# Changes to a minibinder against 7,8-dihydroneopterin aldolase

The target is bacterial 7,8-dihydroneopterin aldolase.

Target sequence: MKCTLMGKIIIEEMEFYAFHGHYQEEQIVGNRFLVDLEMEADLAEPADSDNLNDAVNYQQAYQIIKNEMRRTKSNLLENIGKRILDALYEEMEGIEMASIRIRKLNPPMGGPIKSVGIKMSRKQKNR

Starting binder sequence: NRFMRNLRELDRLGLSEAYVRRIVEDARAIEARGIGDSDYFQLAKAVFRAYARRQGLHELADQLQ

Folding the sequences together gives this model.
């Protein structure tokens, strides 16, 4: 009989400077971004073995996110979010659900706003 | 000449003083957090410093090194 131990791996407030944005001034001066990632996975094997090779690799997840934040300017946060989710599922194993939050700090929206952001979630399942 | 092209574009857009203050705040935060160690950030900072000076916002421009 097989037992599972569903849990979440969390990386909070990864910080980036990048040129994503719809407005031309954003693409010239850039913005600060915060990215939060939550990955749902079965943690039973790494919990029992205490072996790093059995765990979902959150260092790899960080590098994937860093690369996507740096490589291409996007107009929309949703586009960045989709690219990151696509890359996580393409390059990593053992993720059953991924949820990402991307916040643009000090956005140029005409008033004093700390951040604007999106949150996206996607399951591993194929159709 | 990316510098001059970007500076001319900012002049055309005409940024408010409030937005200029926000960008100075961001640039200082970027440096303090160590996430601006790139040629792209340095170019953007230099362009923006020049822009702020041309708008007469010398105190704000001086906060960018």
């Amino acid at each position: 009989m097989k037992c599972t131990l569903m849990g979440k791996i969390i990386i909070e407030e990864m910080e980036f400077y990048a040129f994503h944005g719809h407005y031309q001034e954003e693409q010239i001066v850039g913005n600060r971004f915060l990215v939060d990632l939550e990955m749902e996975a079965d943690l039973a094997e790494p919990a029992d073995s205490d072996n790093l090779n059995d765990a979902v690799n959150y260092q790899q997840a960080y590098q994937i996110i860093k690369n996507e934040m740096r490589r291409t300017k996007s107009n929309l946060l949703e586009n960045i979010g989709k690219r990151i989710l696509d890359a996580l599922y393409e390059e990593m194993e053992g993720i059953e659900m991924a949820s990402i939050r991307i916040r643009k700090l000090n956005p140029p929206m005409g008033g004093p706003i700390k951040s604007v952001g999106i949150k996206m979630s996607r399951k591993q399942k194929n159709r | 000449n990316r510098f001059m092209r970007n500076l001319r574009e900012l002049d055309r857009l005409g940024l408010s003083e409030a937005y200029v203050r926000r960008i100075v705040e961001d640039a200082r935060a970027i440096e303090a957090r160590g996430i601006g160690d790139s040629d792209y950030f340095q170019l953007a900072k230099a362009v923006f410093r020049a822009y702020a000076r041309r708008q007469g916002l010398h105190e704000l421009a001086d906060q960018l090194q």

Every structure and every effect on binding described here comes from computation, and none has been measured in an experiment.

## Round 1: E25S

E25, in helix 2 of the binder, only grazes target N106, and the change shortens it to an uncharged serine. In the prediction, E25S appears inconsequential for binding, so the starting design remains the baseline, the best design so far.

S25 has no lasting contact with the target. The glutamate's marginal contact probably contributes little, which would explain why losing both length and charge goes unnoticed.

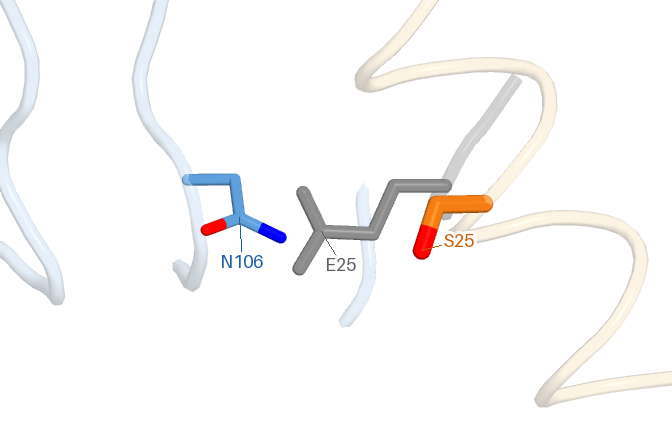
E25S near target N106, with the old side chain in gray, the new one in orange and the target residue in blue. Here and below, any dashes link polar atoms that lie close in one sampled model; the text follows the consensus of the predictions, so the two can differ.

## Round 2: D26R

Binder D26, in helix 2, rests against target N106 and forms a hydrogen bond with it. The computed effect of D26R on binding, judged against the baseline, is a reduction, and the change is dropped.

The variant cannot be placed reliably on the target, so its contacts are unknown. Arginine is long and positive and cannot accept a hydrogen bond as aspartate does. It may both lose the bond to N106 and be repelled by nearby target R32.

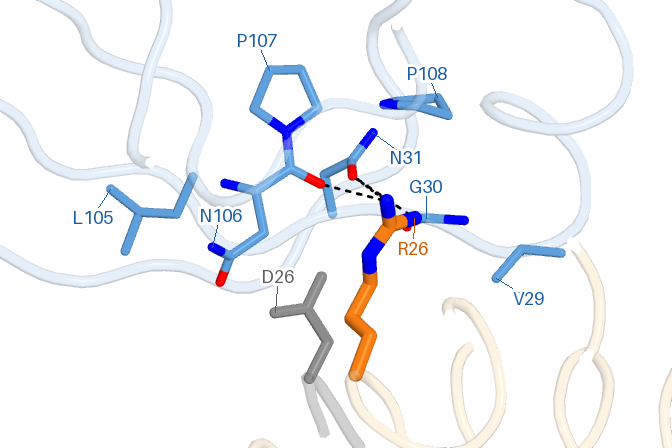
D26R among target residues including N31, L105, N106 and P107.

## Round 3: L13Q

L13, in the binder's helix 1, lies against target Q24 and E25. Glutamine is similar in size but polar. With L13Q, the modelled hold of the binder on the target is unchanged, and the baseline keeps its leucine.

Q13 only brushes target E25, while binder F48 gains a contact with target V29. Close packing at position 13 seems dispensable, perhaps because its partners are polar residues that offer a leucine little hydrophobic surface.

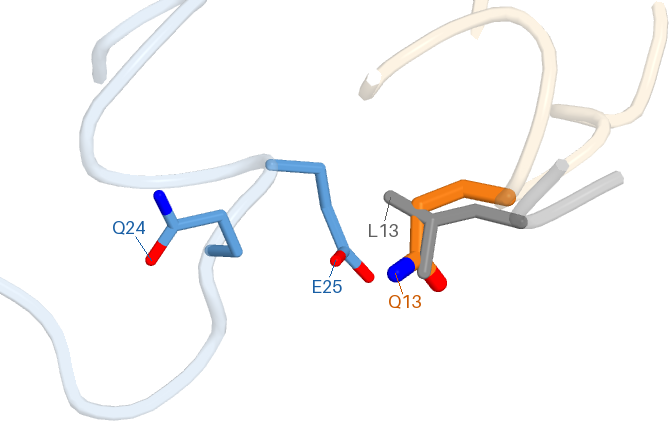
L13Q beside target Q24 and E25.

## Round 4: L10Y

Binder L10, in helix 1, packs against the hydrophobic target pair I28 and V29. With L10Y, predicted binding weakens, and the leucine stays.

No trustworthy bound arrangement emerges for this variant. A plausible reading is that leucine fits closely against the two branched side chains, leaving no room for a larger, rigid ring or a partner for its hydroxyl group.

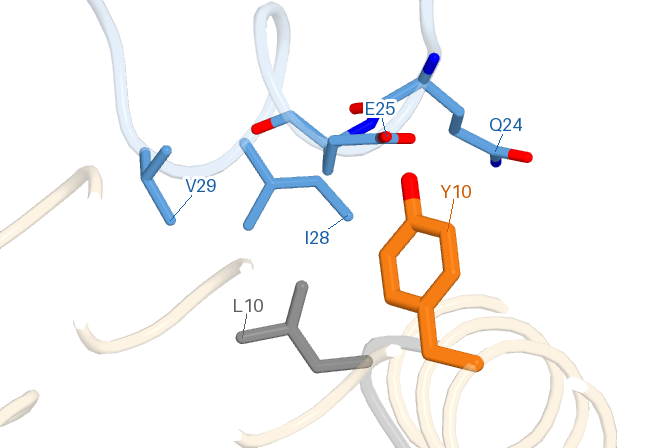
L10Y laid onto the baseline's pose, with target Q24, E25, I28 and V29.

## Round 5: A29W

A29, in the binder's helix 2, touches target R32, and the change replaces its methyl group with the largest aromatic side chain. Following A29W, the modelled complex shows unchanged binding, so the change is not kept.

W29 reaches target E15 as well as R32, and binder D26 gains a salt bridge to R32. Binder I35, however, loses its contact with E15. The tryptophan may largely be taking over surface that the binder already covers.

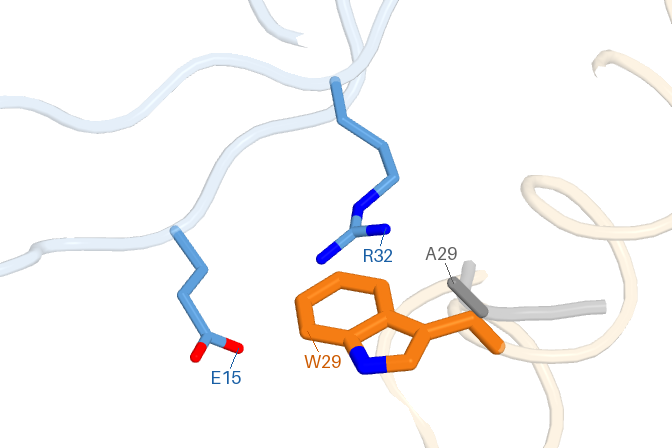
A29W with target E15 and R32.

## Round 6: E9L

Binder E9, in helix 1, leans on target I28. Carrying E9L, the binder is predicted to bind about as well as the baseline, which retains E9.

L9 meets the same isoleucine. Elsewhere, binder F48 replaces binder A44 as a contact of target V29, and binder L13 parts from target Q24. The glutamate's methylene groups may already provide the packing available here, leaving little for a fully hydrophobic side chain to add.

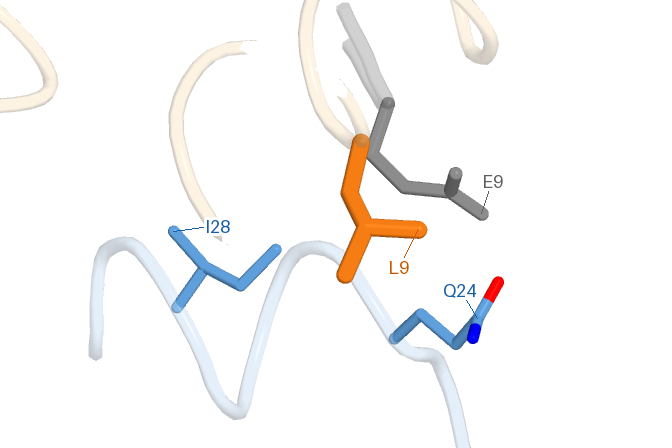
E9L next to target Q24 and I28.

## Round 7: D26E

This change lengthens binder D26, the helix 2 hydrogen-bond partner of target N106, by one methylene group. D26E appears to leave predicted binding much as it is, and the baseline stands.

E26 keeps the packing and hydrogen bond with N106 and adds a salt bridge to target R32. Binder R22 trades its hydrogen bond to the backbone of target P107 for one to target N31, while binder I35 and F48 pick up target R32 and V29, respectively. Set beside D26R, this suggests that the acidic group matters more than its exact reach.

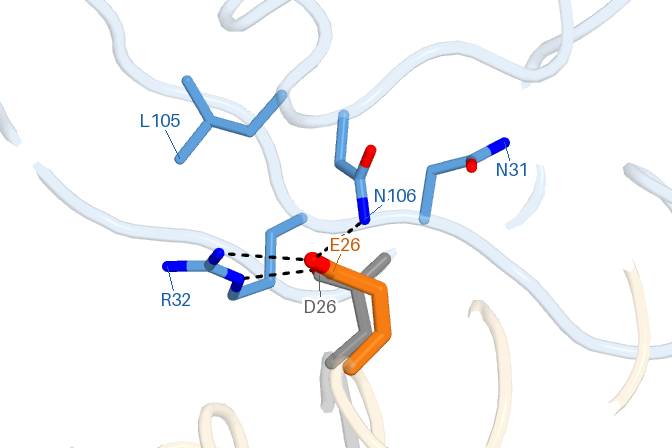
D26E with target N31, R32, L105 and N106.

## Round 8: L13Y

An aromatic ring replaces binder L13, which sits in helix 1 against target Q24 and E25. Judged against the baseline, the predicted effect of L13Y is a reduction in binding, and the change is set aside.

The binder's placement becomes too uncertain to assign contacts. Since glutamine is tolerated here, the bulk and rigidity of tyrosine are likelier causes than its polar tip.

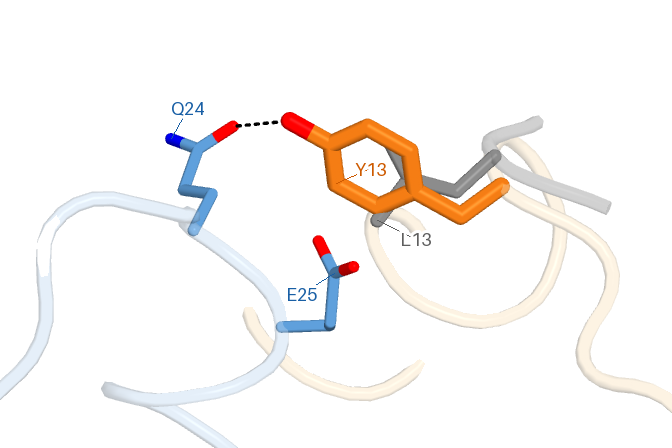
L13Y beside target Q24 and E25.

## Round 9: R22E

Binder R22, in helix 2, lies along target N106 and forms a hydrogen bond to the backbone of target P107. With the charge reversal R22E, the binder's computed hold on the target loosens, so R22 is retained.

The prediction gives no dependable picture of this complex. A proline backbone offers only its carbonyl oxygen for hydrogen bonding. Arginine can donate to that oxygen and a charged glutamate cannot, so the change probably removes an attachment to this target loop.

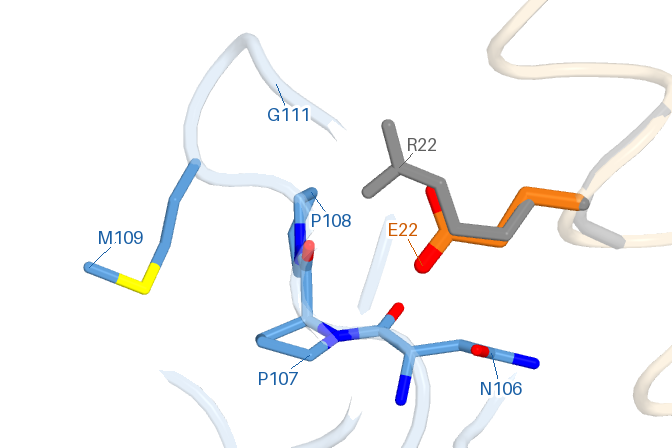
R22E laid onto the baseline's pose, with target N106, P107, P108, M109 and G111.

## Round 10: L15N

L15, in the loop between the binder's first two helices, packs against target E25. With L15N, binding is predicted to weaken, and the baseline keeps L15.

Where this variant sits on the target is unclear. Asparagine is shorter and more polar than leucine, and is presumably less able to cover the nonpolar stem of the target glutamate.

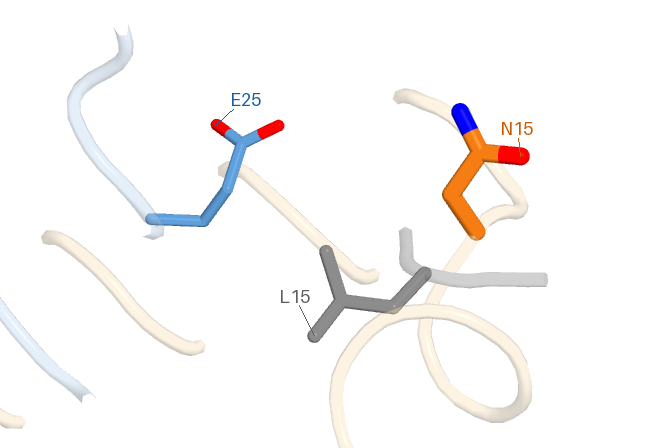
L15N laid onto the baseline's pose, with target E25.

## Round 11: Y40E

Binder Y40, in helix 3, rests on F19 in a target loop, and the change swaps its ring for a flexible acid. Following Y40E, the complex shows improved binding in the prediction, and this variant becomes the baseline.

E40 still contacts F19, and binder F48 now meets target V29. That second contact also arises in neutral rounds, so it is unlikely to explain the gain alone. An aromatic ring is evidently unnecessary at position 40, and a negative charge may suit the surroundings better.

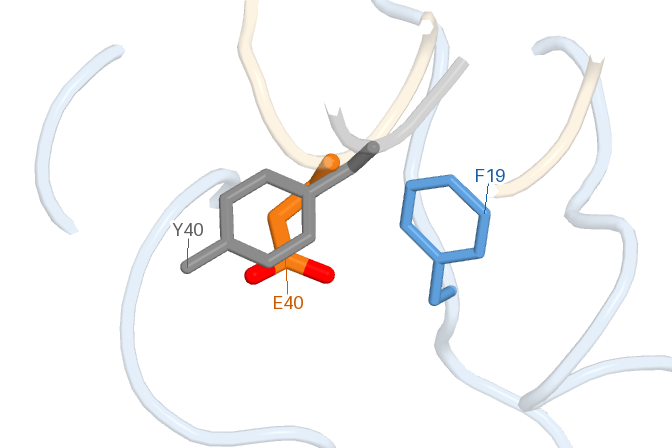
Y40E against target F19.

## Round 12: D26H

In the new baseline, binder D26 in helix 2 touches target R32 and keeps its hydrogen bond to target N106. Carrying D26H, the design is expected to be a weaker binder than the baseline, and the aspartate stays.

H26 packs against target R32, L105 and N106, and forms hydrogen bonds to target N31 and the L105 backbone. The bond to N106 is gone, however, and binder R33 comes close to the like-charged target R32. As with arginine, giving up the acid beside a positive target residue is a likely cost, and the added packing does not repay it.

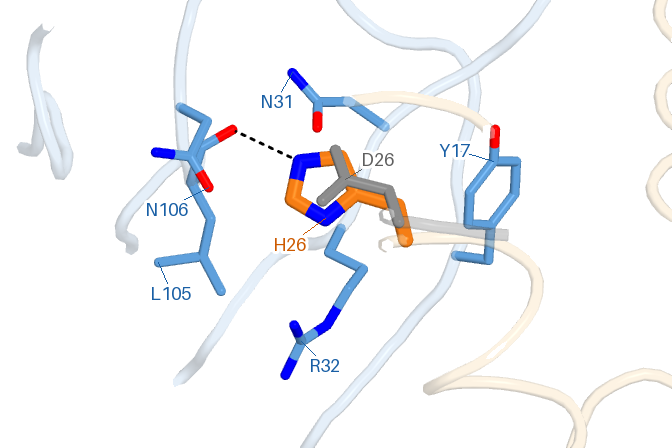
D26H with target Y17, N31, R32, L105 and N106.

## Round 13: A27M

A27, in the binder's helix 2, makes no consistent contact with the target. A27M appears beneficial to predicted binding and joins Y40E in the baseline.

M27 reaches target Y17, although a hydrogen bond between binder R12 and target Q24 is lost. Methionine is long, flexible and well suited to lying against aromatic rings, so the gain probably comes from covering a surface that alanine is too short to reach.

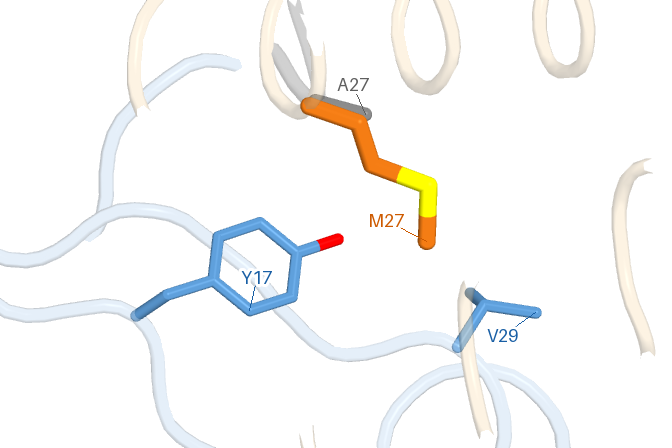
A27M with target Y17 and V29.

## Round 14: L13K

This change puts a positive charge at binder L13, the helix 1 residue that contacts target Q24 and E25. The modelled effect of L13K on binding, relative to the baseline, is neutral, and it is not carried forward.

K13 packs against E25 and forms a salt bridge with it, but no longer touches Q24. Exposed charges are already well solvated by water, so pairing them may bring little. Like glutamine, lysine is flexible, which may be why both are tolerated where tyrosine is not.

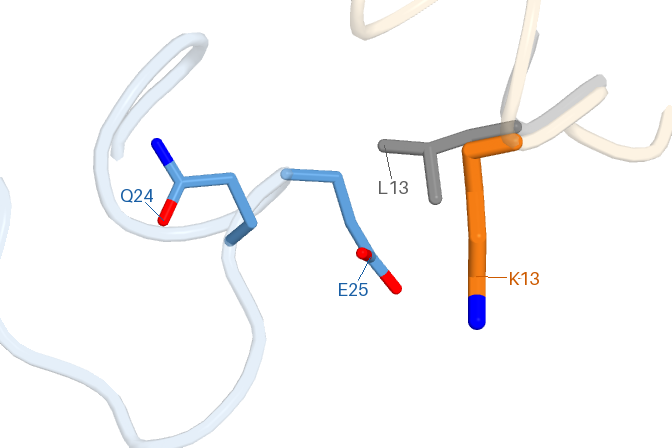
L13K beside target Q24 and E25.

## Round 15: F48N

Binder F48, in helix 3, contacts target V29, and the change replaces its ring with a small amide. With F48N, the predicted hold on the target tightens, and the baseline takes up the change.

N48 still touches V29. Binder Y19 now reaches that valine while binder A44 leaves it, and binder R22 gains a hydrogen bond to the backbone of target N106. The smaller side chain may let helix 2 settle more favorably, so the benefit could be mostly indirect.

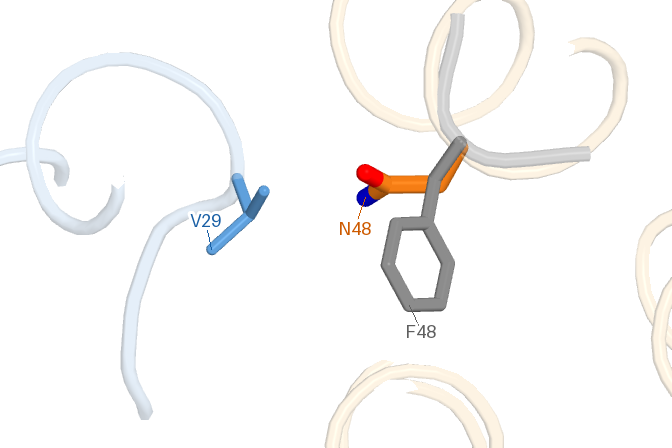
F48N next to target V29.

## Round 16: L15G

Glycine removes the side chain of binder L15, the loop residue that lies against target E25. With L15G, computed binding weakens sharply, and the change is discarded.

G15 has no stable contact with the target. Two contacts from the previous round also disappear: binder Y19 with target V29, and binder R22 with the target N106 backbone. Together with L15N, this suggests that leucine both packs on the target and steadies the start of helix 2. Glycine's flexibility may add to the loss.

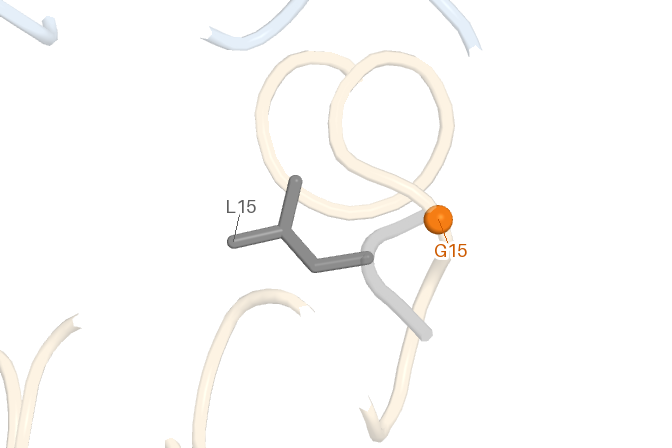
L15G, with the baseline binder laid onto the variant's pose.

## Round 17: I30A

I30, in the binder's helix 2, touches both target Y17 and R32. Following I30A, the modelled complex shows improved binding, and the variant becomes the baseline.

A30 keeps the contact with Y17 and gives up R32, while binder loop residue I35 gains a contact with target F16. Trimming the branched side chain may relieve crowding against the target strand, and alanine also favors a helix more than isoleucine does. The contacts alone do not settle the cause.

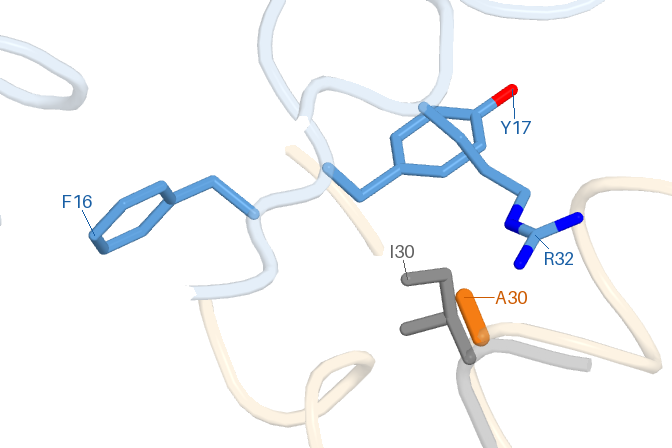
I30A with target F16, Y17 and R32.

## Round 18: N48K

Binder N48, in helix 3, sits against target V29, and lysine makes it longer and positively charged. Carrying N48K, the design is predicted to be a far weaker binder than the baseline, so N48 remains.

K48 only skims V29, and a new contact between binder I35 and target Y17 does not compensate. A charge beside the hydrophobic valine is probably costly. Since asparagine also outperforms phenylalanine, the position seems to prefer a compact, neutral residue.

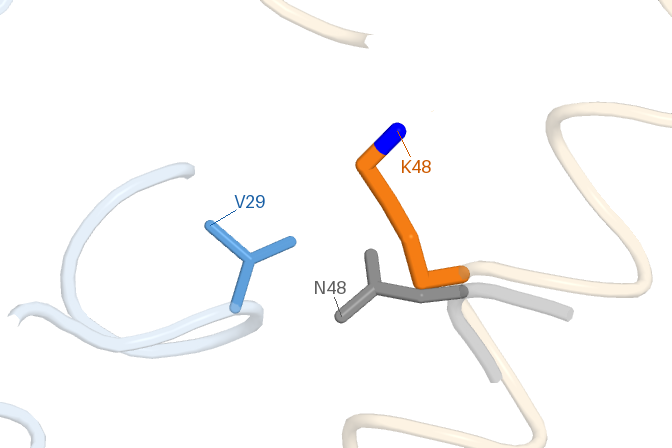
N48K next to target V29.

## Round 19: A29K

Lysine replaces binder A29, which touches target R32 from helix 2. A29K appears inconsequential for computed binding, and the baseline keeps the alanine.

K29 still packs against R32, bringing two positive charges close together. The flexible lysine may keep its charge solvated enough to soften the repulsion. With tryptophan also neutral, this position looks permissive.

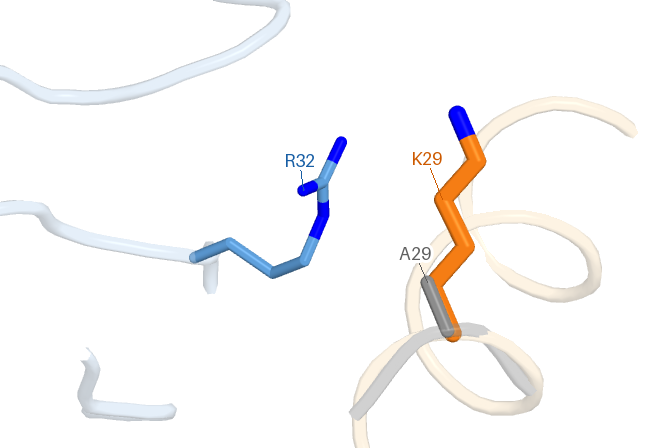
A29K beside target R32.

## The design with A27M, A30 in place of I30, Y40E and F48N

The best design overall is the baseline set in round 17, which carries A27M, I30A, Y40E and F48N. Its predicted binding is far better than that of the starting design, and its interface is modelled with confidence.

Final binder sequence: NRFMRNLRELDRLGLSEAYVRRIVEDMRAAEARGIGDSDEFQLAKAVNRAYARRQGLHELADQLQ

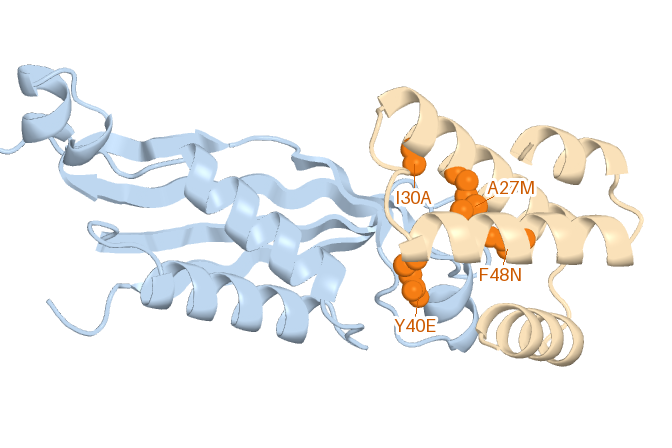
The whole final complex, with the target in pale blue, the binder in pale orange and the side chains that differ from the start as orange spheres.

## What this target wants from a binder

The predictions favor hydrophobic cover for the target helix bearing E25, I28 and V29. Binder L10 meets I28 and V29, binder I23 meets V29, and binder L15 and Y19 lie against E25. Leucine is preferred over the alternatives tried at positions 10 and 15, while position 48, also beside V29, does best with a compact, uncharged asparagine.

At the target loop from N106 to P108, they favor specific polar partners: an arginine at binder position 22 to donate hydrogen bonds to the backbone, and an acid of either length at position 26, between target N106 and R32.

Around target Y17 and F19, they favor methionine at binder position 27, alanine at 30 and glutamate at 40. In the final model, E40 forms a salt bridge with target K73, which may explain that preference. Binder D37 and R33 pair with target R70 and E15, respectively, though no round tests them.

Binder positions 9, 25 and 29 accept the changes tried without benefit, as does position 13 when the side chain is flexible, so an added contact or salt bridge need not improve predicted binding. The predictions argue against tyrosine at 10 or 13, a small or polar residue at 15, charge reversal at 22, loss of the acid at 26, and lysine at 48.